Researcher: The target is a VOC family protein from Actinomycetota, possibly just one domain of it. The site spans several strands, neighbouring loops and the end of the chain, and the binder is an antibody Fv.

Target: MTQTATPNPVTWFEIHSADPDRTKAFYGSVFGWTFDDSMPGYSMIDLGDGAPIGGGIAHNDNQYPNDAVFLVQVPDVAAALAAVTEHGGSVVAEQQQTPIGLTFGYAANPDGSVFGVWCPPAE

Starting binder: VH: EVQLVESGGGLVQPGGSLRLSCAASGFTSSKANYHWVRQAPGKGLEWVASIYTGVGNTYYADSVKGRFTISADTSKNTAYLQMNSLRAEDTAVYYCARIRFWVGRGMYISLAYWGQGTLVTVSS VL: DIQMTQSPSSLSASVGDRVTITCRASQDIYNSLAWYQQKPGKAPKLLIYSADRLQSGVPSRFSGSRSGTDFTLTISSLQPEDFATYYCQQTDIWDPLWTFGQGTKVEIK

Folding the sequences together gives this model.
């Protein structure tokens, strides 16, 4: 099996919280973050003009852990999740999609550490 | 070179039908998203319809719902706008457009690619 | 639907003037706003994405800013090629129903 020439990059992060309002207040007070709540249950984080990466705060519906995860950008989320399982990880959430075709999912490595995978919409 | 070329515009009577085409070249993805934006003479831009082929979703402005249908043939790199029950207020230049996506401090889309438009005139 | 209210509808200005155009969203759209320039008989051209990011090839005299739901396009020193109509557009990745502002025509004085 050949190694790819370019690694899949980390391009986004998320904070999953049972209490997003409290979480936003905390990061706002400590680090000066501000937030955009245009999507129910998901807040985009405003990290300022020079930030190399952005992120969001998502309500975990009290069914998932409070955690902070990176998301790896991949060309195909379902294929990435299958590869995770093939290599001893597990799927935490199968592929989901937004109205414009952004896709995402969540997995855990063999030690149980959760991360996400995502794919931009087509242009 | 990325190009979008609209065709199929012309003169049509009220109540008539017309099918616009948008041929795309220079894009290599099998997934393609197309948008129609129109501009009535002397007026502003109005988004009309979008198709997101990868997920199979279509969306329409309220002014055209039930009358217009957007579709795409990915094997031909072409999108279509079927316009039925045409009215005088549908008279416009119709632009085909496609997005560019950015990720960094946030996730953003904008209509970065535009055709030159095709004129539809609805007149008795 | 998100409504975009753009002002003024037209303005007259001279070469060298500082020009400011505003656009207000009916609800919070974060930085999901683009600005377009359109010259007569031509397709729109993207100027600014993400409220304040210049598209490649756009001169640095153009800038965008956001304060809450108010967005501003500024031309710091108007040039002859800048006489055109300018549009804002909501571009939220969560809302596939897009809307444009009504446009601002910038005319030579």
């Amino acid at each position: 099996m050949t190694q790819t020439a370019t690694p899949n990059p980390v391009t986004w992060f998320e904070i999953h919280s049972a209490d997003p309002d409290r979480t936003k207040a905390f990061y706002g007070s400590v680090f000066g973050w501000t937030f955009d709540d245009s999507m129910p249950g998901y807040s985009m984080i405003d990290l300022g003009d020079g930030a190399p990466i952005g992120g969001g705060i998502a309500h975990n519906d009290n069914q998932y852990p409070n955690d902070a995860v990176f998301l790896v950008q991949v060309p195909d989320v379902a294929a990435a999740l299958a590869a995770v399982t093939e290599h001893g990880g597990s799927v935490v959430a199968e592929q989901q999609q937004t109205p414009i075709g952004l896709t995402f999912g969540y997995a855990a490595n063999p030690d149980g550490s959760v991360f996400g995978v995502w794919c931009p919409p087509a242009e | 070179e990325v190009q979008l070329v609209e065709s199929g515009g012309g003169l049509v009577q009220p109540g008539g039908s017309l099918r616009l085409s948008c041929a795309a070249s220079g894009f290599t993805s099998s997934k393609a998203n197309y948008h129609w934006v129109r501009q009535a003479p002397g007026k502003g831009l109005e988004w009309v319809a979008s198709i997101y082929t990868g997920v199979g979703n279509t969306y329409y402005a309220d002014s055209v719902k039930g009358r217009f249908t957007i579709s795409a043939d990915t094997s031909k790199n072409t999108a279509y706008l079927q316009m039925n029950s045409l009215r005088a207020e549908d008279t416009a230049v119709y632009y085909c457009a496609r997005i560019r996506f950015w990720v960094g401090r946030g996730m953003y889309i904008s209509l970065a690619y535009w055709g030159q438009g095709t004129l539809v005139t609805v007149s008795s | 639907d998100i409504q975009m209210t753009q002002s003024p509808s037209s303005l007259s200005a001279s070469v060298g003037d500082r020009v400011t155009i505003t656009c207000r969203a009916s609800q919070d759209i974060y930085n999901s706003l683009a600005w377009y320039q359109q010259k007569p008989g031509k397709a729109p051209k993207l100027l600014i994405y993400s409220a304040d990011r210049l598209q490649s090839g756009v001169p640095s005299r153009f800038s965008g800013s956001r304060s809450g739901t108010d967005f501003t396009l500024t031309i710091s020193s108007l040039q002859p090629e800048d006489f055109a109509t300018y549009y804002c557009q909501q571009t939220d990745i969560w809302d596939p129903l897009w809307t444009f502002g009504q446009g601002t025509k910038v005319e030579i004085k």

Modeller: Every structure and binding effect here is computed rather than measured. Numbering runs sequentially along each chain, without an antibody scheme. Each variant is compared with the reference, the best design so far.

Researcher: What happens with heavy-chain Asn33 to His and Val55 to Gln?

Modeller: The variant ranks about the same, so the reference stays. In CDR-H1, His33 gives up hydrogen bonds to target Ala122 and Glu123 and rests against Ile100. In CDR-H2, Gln55 adds a hydrogen bond to target Gln97 but leaves Gly101. Gains and losses may cancel.

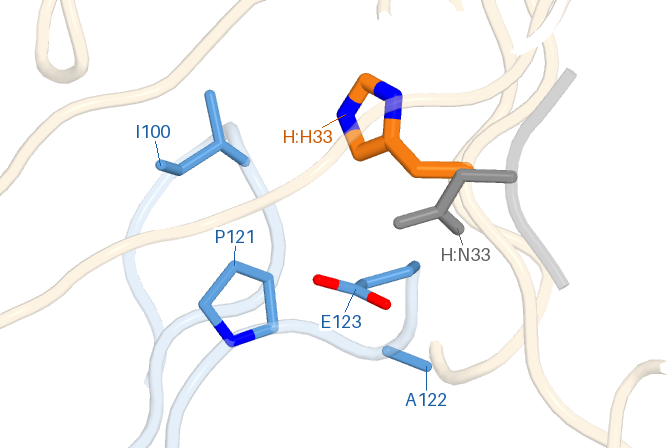
Heavy-chain Asn33 to His near target Ile100, Ala122 and Glu123, with the old side chain gray, the new orange and the target blue. Each close-up shows one of several predicted models, with close polar atoms joined by dashes; a bond that most other predictions lack is treated as absent in the text.

Researcher: And heavy-chain Asn33 to Val with Gly104 to Leu?

Modeller: That is predicted to diminish binding sharply, and no reliable pose emerges. Valine lacks the amide that bonds to target Ala122. Gly104, in CDR-H3, pairs backbone to backbone with target Gly54, an approach that may leave little room for leucine. Either change could be responsible.

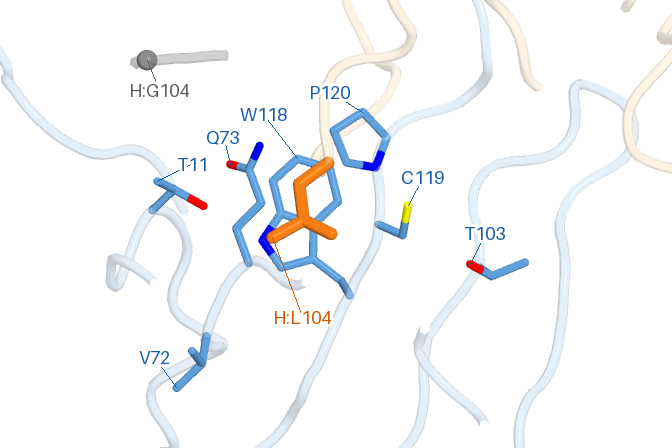
Heavy-chain Gly104 to Leu, overlaid on the reference pose near target Thr11, Gln73 and Trp118.

Researcher: How about heavy-chain Arg100 to Gly and light-chain Tyr30 to Trp?

Modeller: The modelled interface deteriorates greatly. Arg100 only grazes target Glu123, and glycine makes no lasting contact. In CDR-L1, Tyr30 lies against target Asp36, Met44 and Asp46, whereas tryptophan lies along Asp37 to Pro40. The pose shifts, and heavy-chain Phe101 loses target Trp118 and Pro120. A bulkier ring or a looser CDR-H3 might cause this.

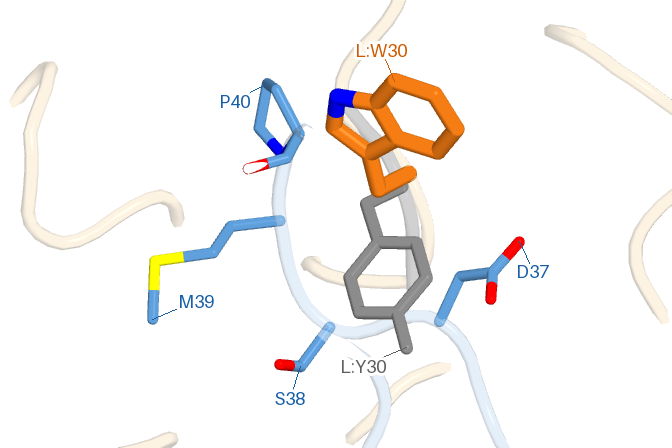
Light-chain Tyr30 to Trp beside target Asp37, Ser38, Met39 and Pro40, with the old binder overlaid on the new pose.

Researcher: What about heavy-chain Lys31 to Ser and Ile99 to Glu?

Modeller: This is expected to be a much weaker binder, with no dependable placement. Lys31 only brushes target Ala122, but Ile99 sits against Glu123. Putting one acid beside another while removing a nearby positive charge plausibly causes repulsion.

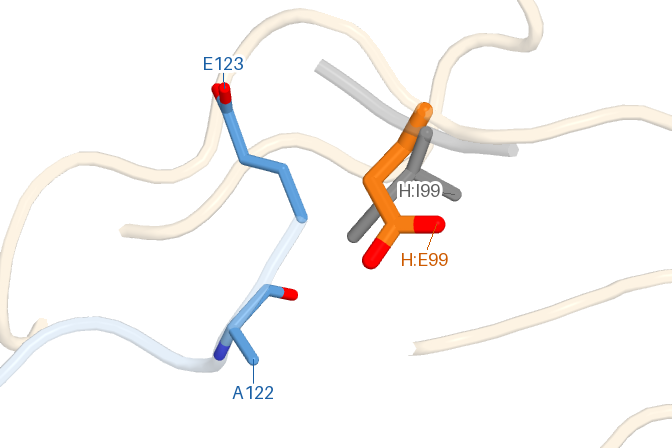
Heavy-chain Ile99 to Glu, overlaid on the reference pose near target Ala122 and Glu123.

Researcher: Suppose heavy-chain Val55 goes to Thr and Met107 to Val?

Modeller: The pair is predicted to bind far worse. Thr55 keeps target Gln97 but loses Gly101. Met107 reaches from CDR-H3 into a hydrophobic patch of target Trp12, Leu102 and Trp118, which the shorter valine hardly reaches. That lost packing seems the likelier cause, though it isn't isolated.

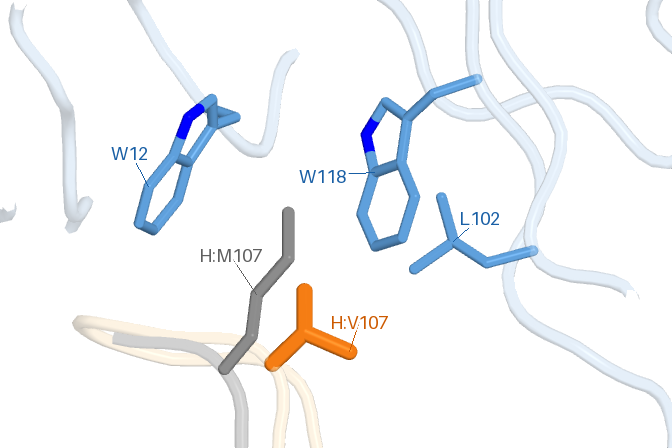
Heavy-chain Met107 to Val beside target Trp12, Leu102 and Trp118.

Researcher: And heavy-chain Arg100 to Lys with light-chain Asp95 to Tyr?

Modeller: Together they are predicted to boost binding, and this becomes the reference. Lysine keeps the charge and the faint contact with target Glu123. In CDR-L3, Asp95 has no lasting contact, while tyrosine grazes target Met39. Heavy-chain Met107 gains target Met44, though light-chain Ile93 loses target Ile100. Shedding an acid near this acidic target may help, but the contacts explain little.

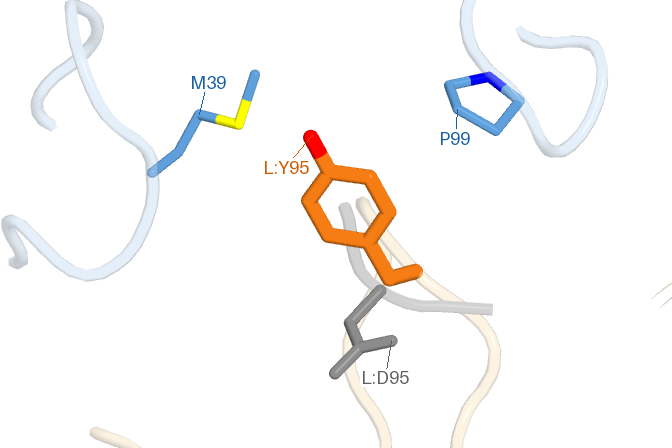
Light-chain Asp95 to Tyr near target Met39 and Pro99.

Researcher: What do heavy-chain Tyr52 to Trp and Phe101 to Pro do?

Modeller: The variant ranks far worse, and its pose is uncertain. Tyr52 leans on target Ile100, where tryptophan may be too large. Phe101 covers target Leu102, Trp118, Pro120 and Pro121, and its backbone hydrogen-bonds to Glu123. Proline has neither the aromatic ring nor a backbone NH, so it probably cannot do the same job.

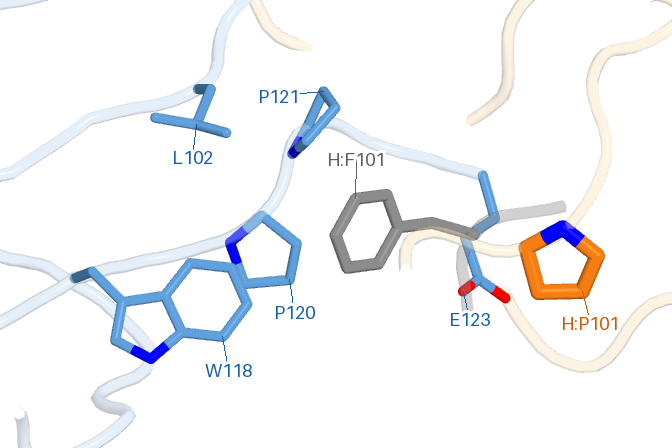
Heavy-chain Phe101 to Pro near target Leu102, Trp118, Pro120, Pro121 and Glu123.

Researcher: How do heavy-chain Ala32 to Gly and light-chain Pro96 to Arg fare?

Modeller: They are predicted to diminish binding greatly, leaving no convincing pose. Ala32 only skims target Ala122 and Glu123, and Pro96 skims Ile100. Such light contacts don't explain it; both residues may instead support the shape of their loops.

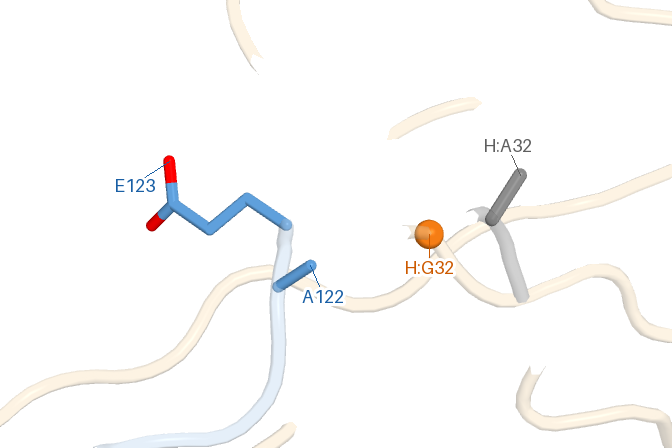
Heavy-chain Ala32 to Gly near target Ala122 and Glu123.

Researcher: And heavy-chain Asn33 to Leu with Tyr59 to Arg?

Modeller: Binding is predicted to be far worse, without a settled pose. Tyr59, in CDR-H2, has only marginal contact with target Pro99 in the reference. Leucine removes the Asn33 side-chain hydrogen bond to target Ala122. Since histidine is tolerated there, position 33 may prefer polar groups to aliphatic ones, but each case includes a second change.

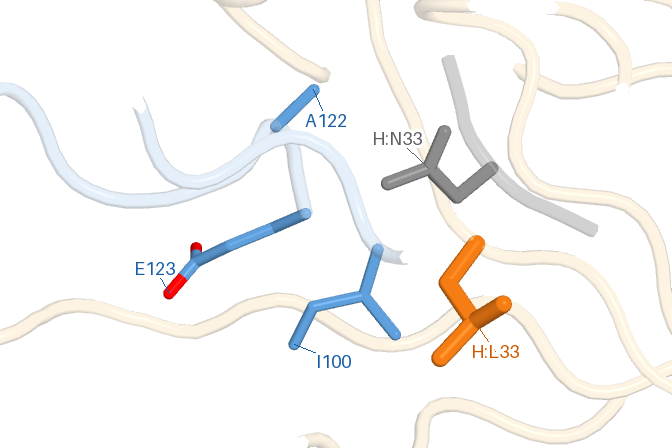
Heavy-chain Asn33 to Leu, overlaid on the reference pose near target Ile100, Ala122 and Glu123.

Researcher: What about heavy-chain Tyr59 to Ala and light-chain Arg53 to Tyr?

Modeller: The modelled interface improves, making this the reference. Neither new residue holds a steady contact, and the CDR-L2 salt bridge from Arg53 to target Asp49 disappears. However, heavy-chain Tyr52 gains a hydrogen bond to target Gln97 and takes over Gly101 from heavy-chain Val55, while heavy-chain Asn33 shifts its packing from target Ala122 to Ile100. The benefit may come indirectly from this resettling.

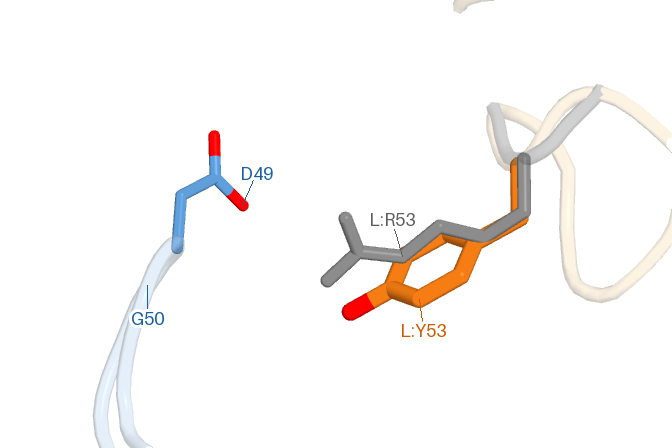
Light-chain Arg53 to Tyr near target Asp49 and Gly50.

Researcher: Suppose heavy-chain Ala32 goes to Ile and Phe101 to Met?

Modeller: That is expected to be a far weaker binder, and no trustworthy pose is found. Methionine is hydrophobic and keeps the backbone NH, but lacks a flat ring to lay against target Trp118, Pro120 and Pro121. Isoleucine could also crowd the space near target Ala122. The two effects can't be separated.

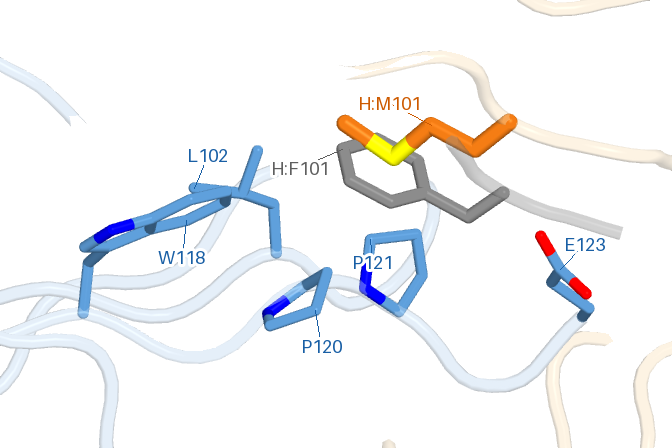
Heavy-chain Phe101 to Met near target Leu102, Trp118, Pro120, Pro121 and Glu123.

Researcher: And heavy-chain Met107 to Asn with light-chain Pro96 to Arg?

Modeller: This ranks much worse, with the pose unresolved. A short polar amide seems ill suited to replace methionine among target Trp12, Met44, Leu102 and Trp118. Yet Arg96, replacing the proline near target Ile100, also appears in an earlier poor variant, so it may contribute.

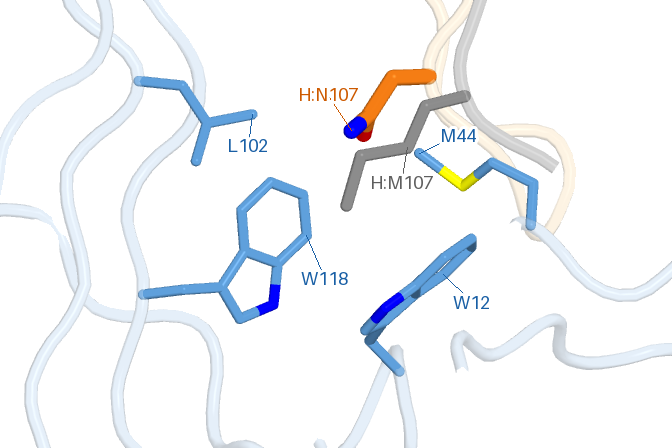
Heavy-chain Met107 to Asn, overlaid on the reference pose near target Trp12, Met44, Leu102 and Trp118.

Researcher: What follows from heavy-chain Val103 to Ala and Gly106 to Asn?

Modeller: The modelled interface deteriorates severely. Alanine loses the packing of Val103 against target Trp12 and Trp118. Gly106 lightly touches target Trp12 and Gly54, whereas asparagine meets Met44, and heavy-chain Phe101 loses target Leu102. New light-chain contacts with target Phe35 and Asp49 apparently don't compensate. Exposing the tryptophans or distorting CDR-H3 could explain the drop.

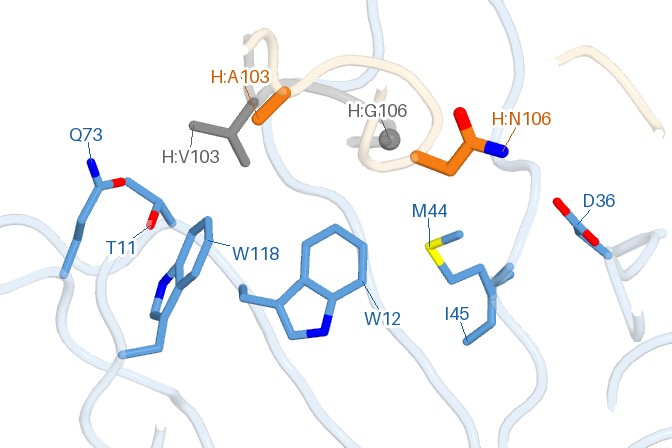
Heavy-chain Val103 to Ala and Gly106 to Asn near target Trp12, Met44 and Trp118.

Researcher: How about heavy-chain Arg105 to Asn and light-chain Tyr53 to Arg?

Modeller: This variant is predicted to bind better and becomes the reference. Arg105 forms salt bridges with target Asp46 and Asp49; asparagine instead hydrogen-bonds to the Gly48 backbone and stays against Ala51. The restored Arg53 bridges to target Asp49, which Tyr53 doesn't steadily contact. Light-chain Tyr30 moves from target Asp46 to Asp37 and Ser38. Perhaps one positive partner is enough for Asp49, leaving position 105 free to grip the loop backbone.

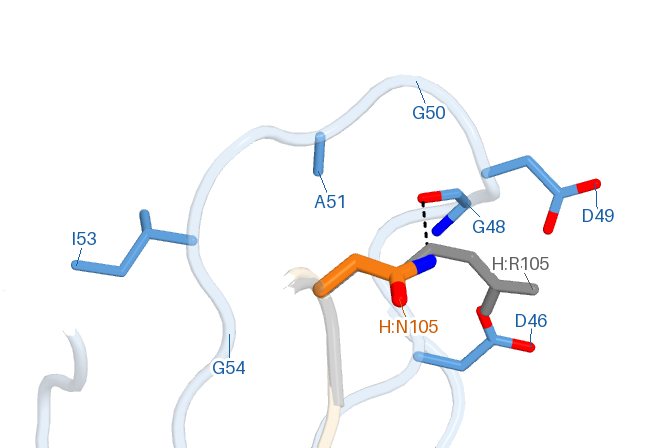
Heavy-chain Arg105 to Asn near target Asp46, Gly48, Asp49 and Ala51.

Researcher: Which design is best overall?

Modeller: That one, which ranks far better than the start and has a confidently predicted interface. It carries heavy-chain Tyr59 to Ala, Arg100 to Lys and Arg105 to Asn, plus light-chain Asp95 to Tyr.

Final binder: VH: EVQLVESGGGLVQPGGSLRLSCAASGFTSSKANYHWVRQAPGKGLEWVASIYTGVGNTAYADSVKGRFTISADTSKNTAYLQMNSLRAEDTAVYYCARIKFWVGNGMYISLAYWGQGTLVTVSS VL: DIQMTQSPSSLSASVGDRVTITCRASQDIYNSLAWYQQKPGKAPKLLIYSADRLQSGVPSRFSGSRSGTDFTLTISSLQPEDFATYYCQQTDIWYPLWTFGQGTKVEIK

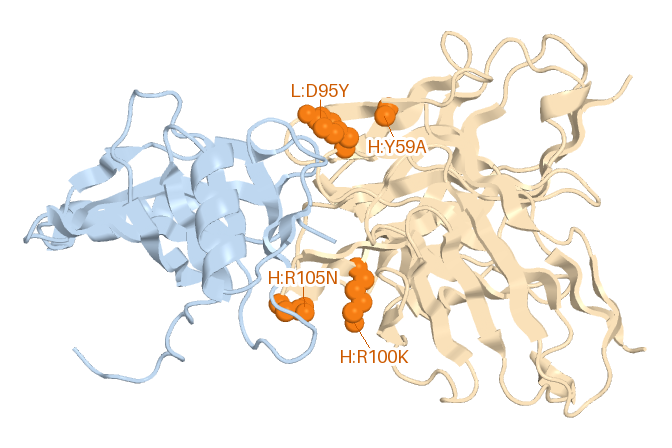
The whole final complex, with the target pale blue, the binder pale orange and side chains differing from the start as orange spheres.

Researcher: What does this target want from a binder?

Modeller: The predictions favor hydrophobic coverage of target Trp12, Leu102 and Trp118 by the heavy chain: an aromatic ring at 101, valine at 103 and a long nonpolar side chain at 107. They also favor heavy-chain Gly104 against target Gly54, and hydrogen bonds from heavy-chain Asn33, Tyr52 and Asn105 to the target's Ala122, Gln97 and Gly48 respectively.

On the light chain, they favor Tyr30 along target Asp36 to Ser38, Trp94 and Tyr95 around target Met39, and a positive charge at 53 facing target Asp49, though that salt bridge isn't indispensable.

Because the changes come in pairs, individual preferences remain inferences. The predictions argue against shrinking the hydrophobic side chains of CDR-H3, placing an acid beside target Glu123, using aliphatic residues at heavy-chain 33, or replacing likely loop-shaping residues such as heavy-chain Ala32, Gly104 and Gly106 and light-chain Pro96.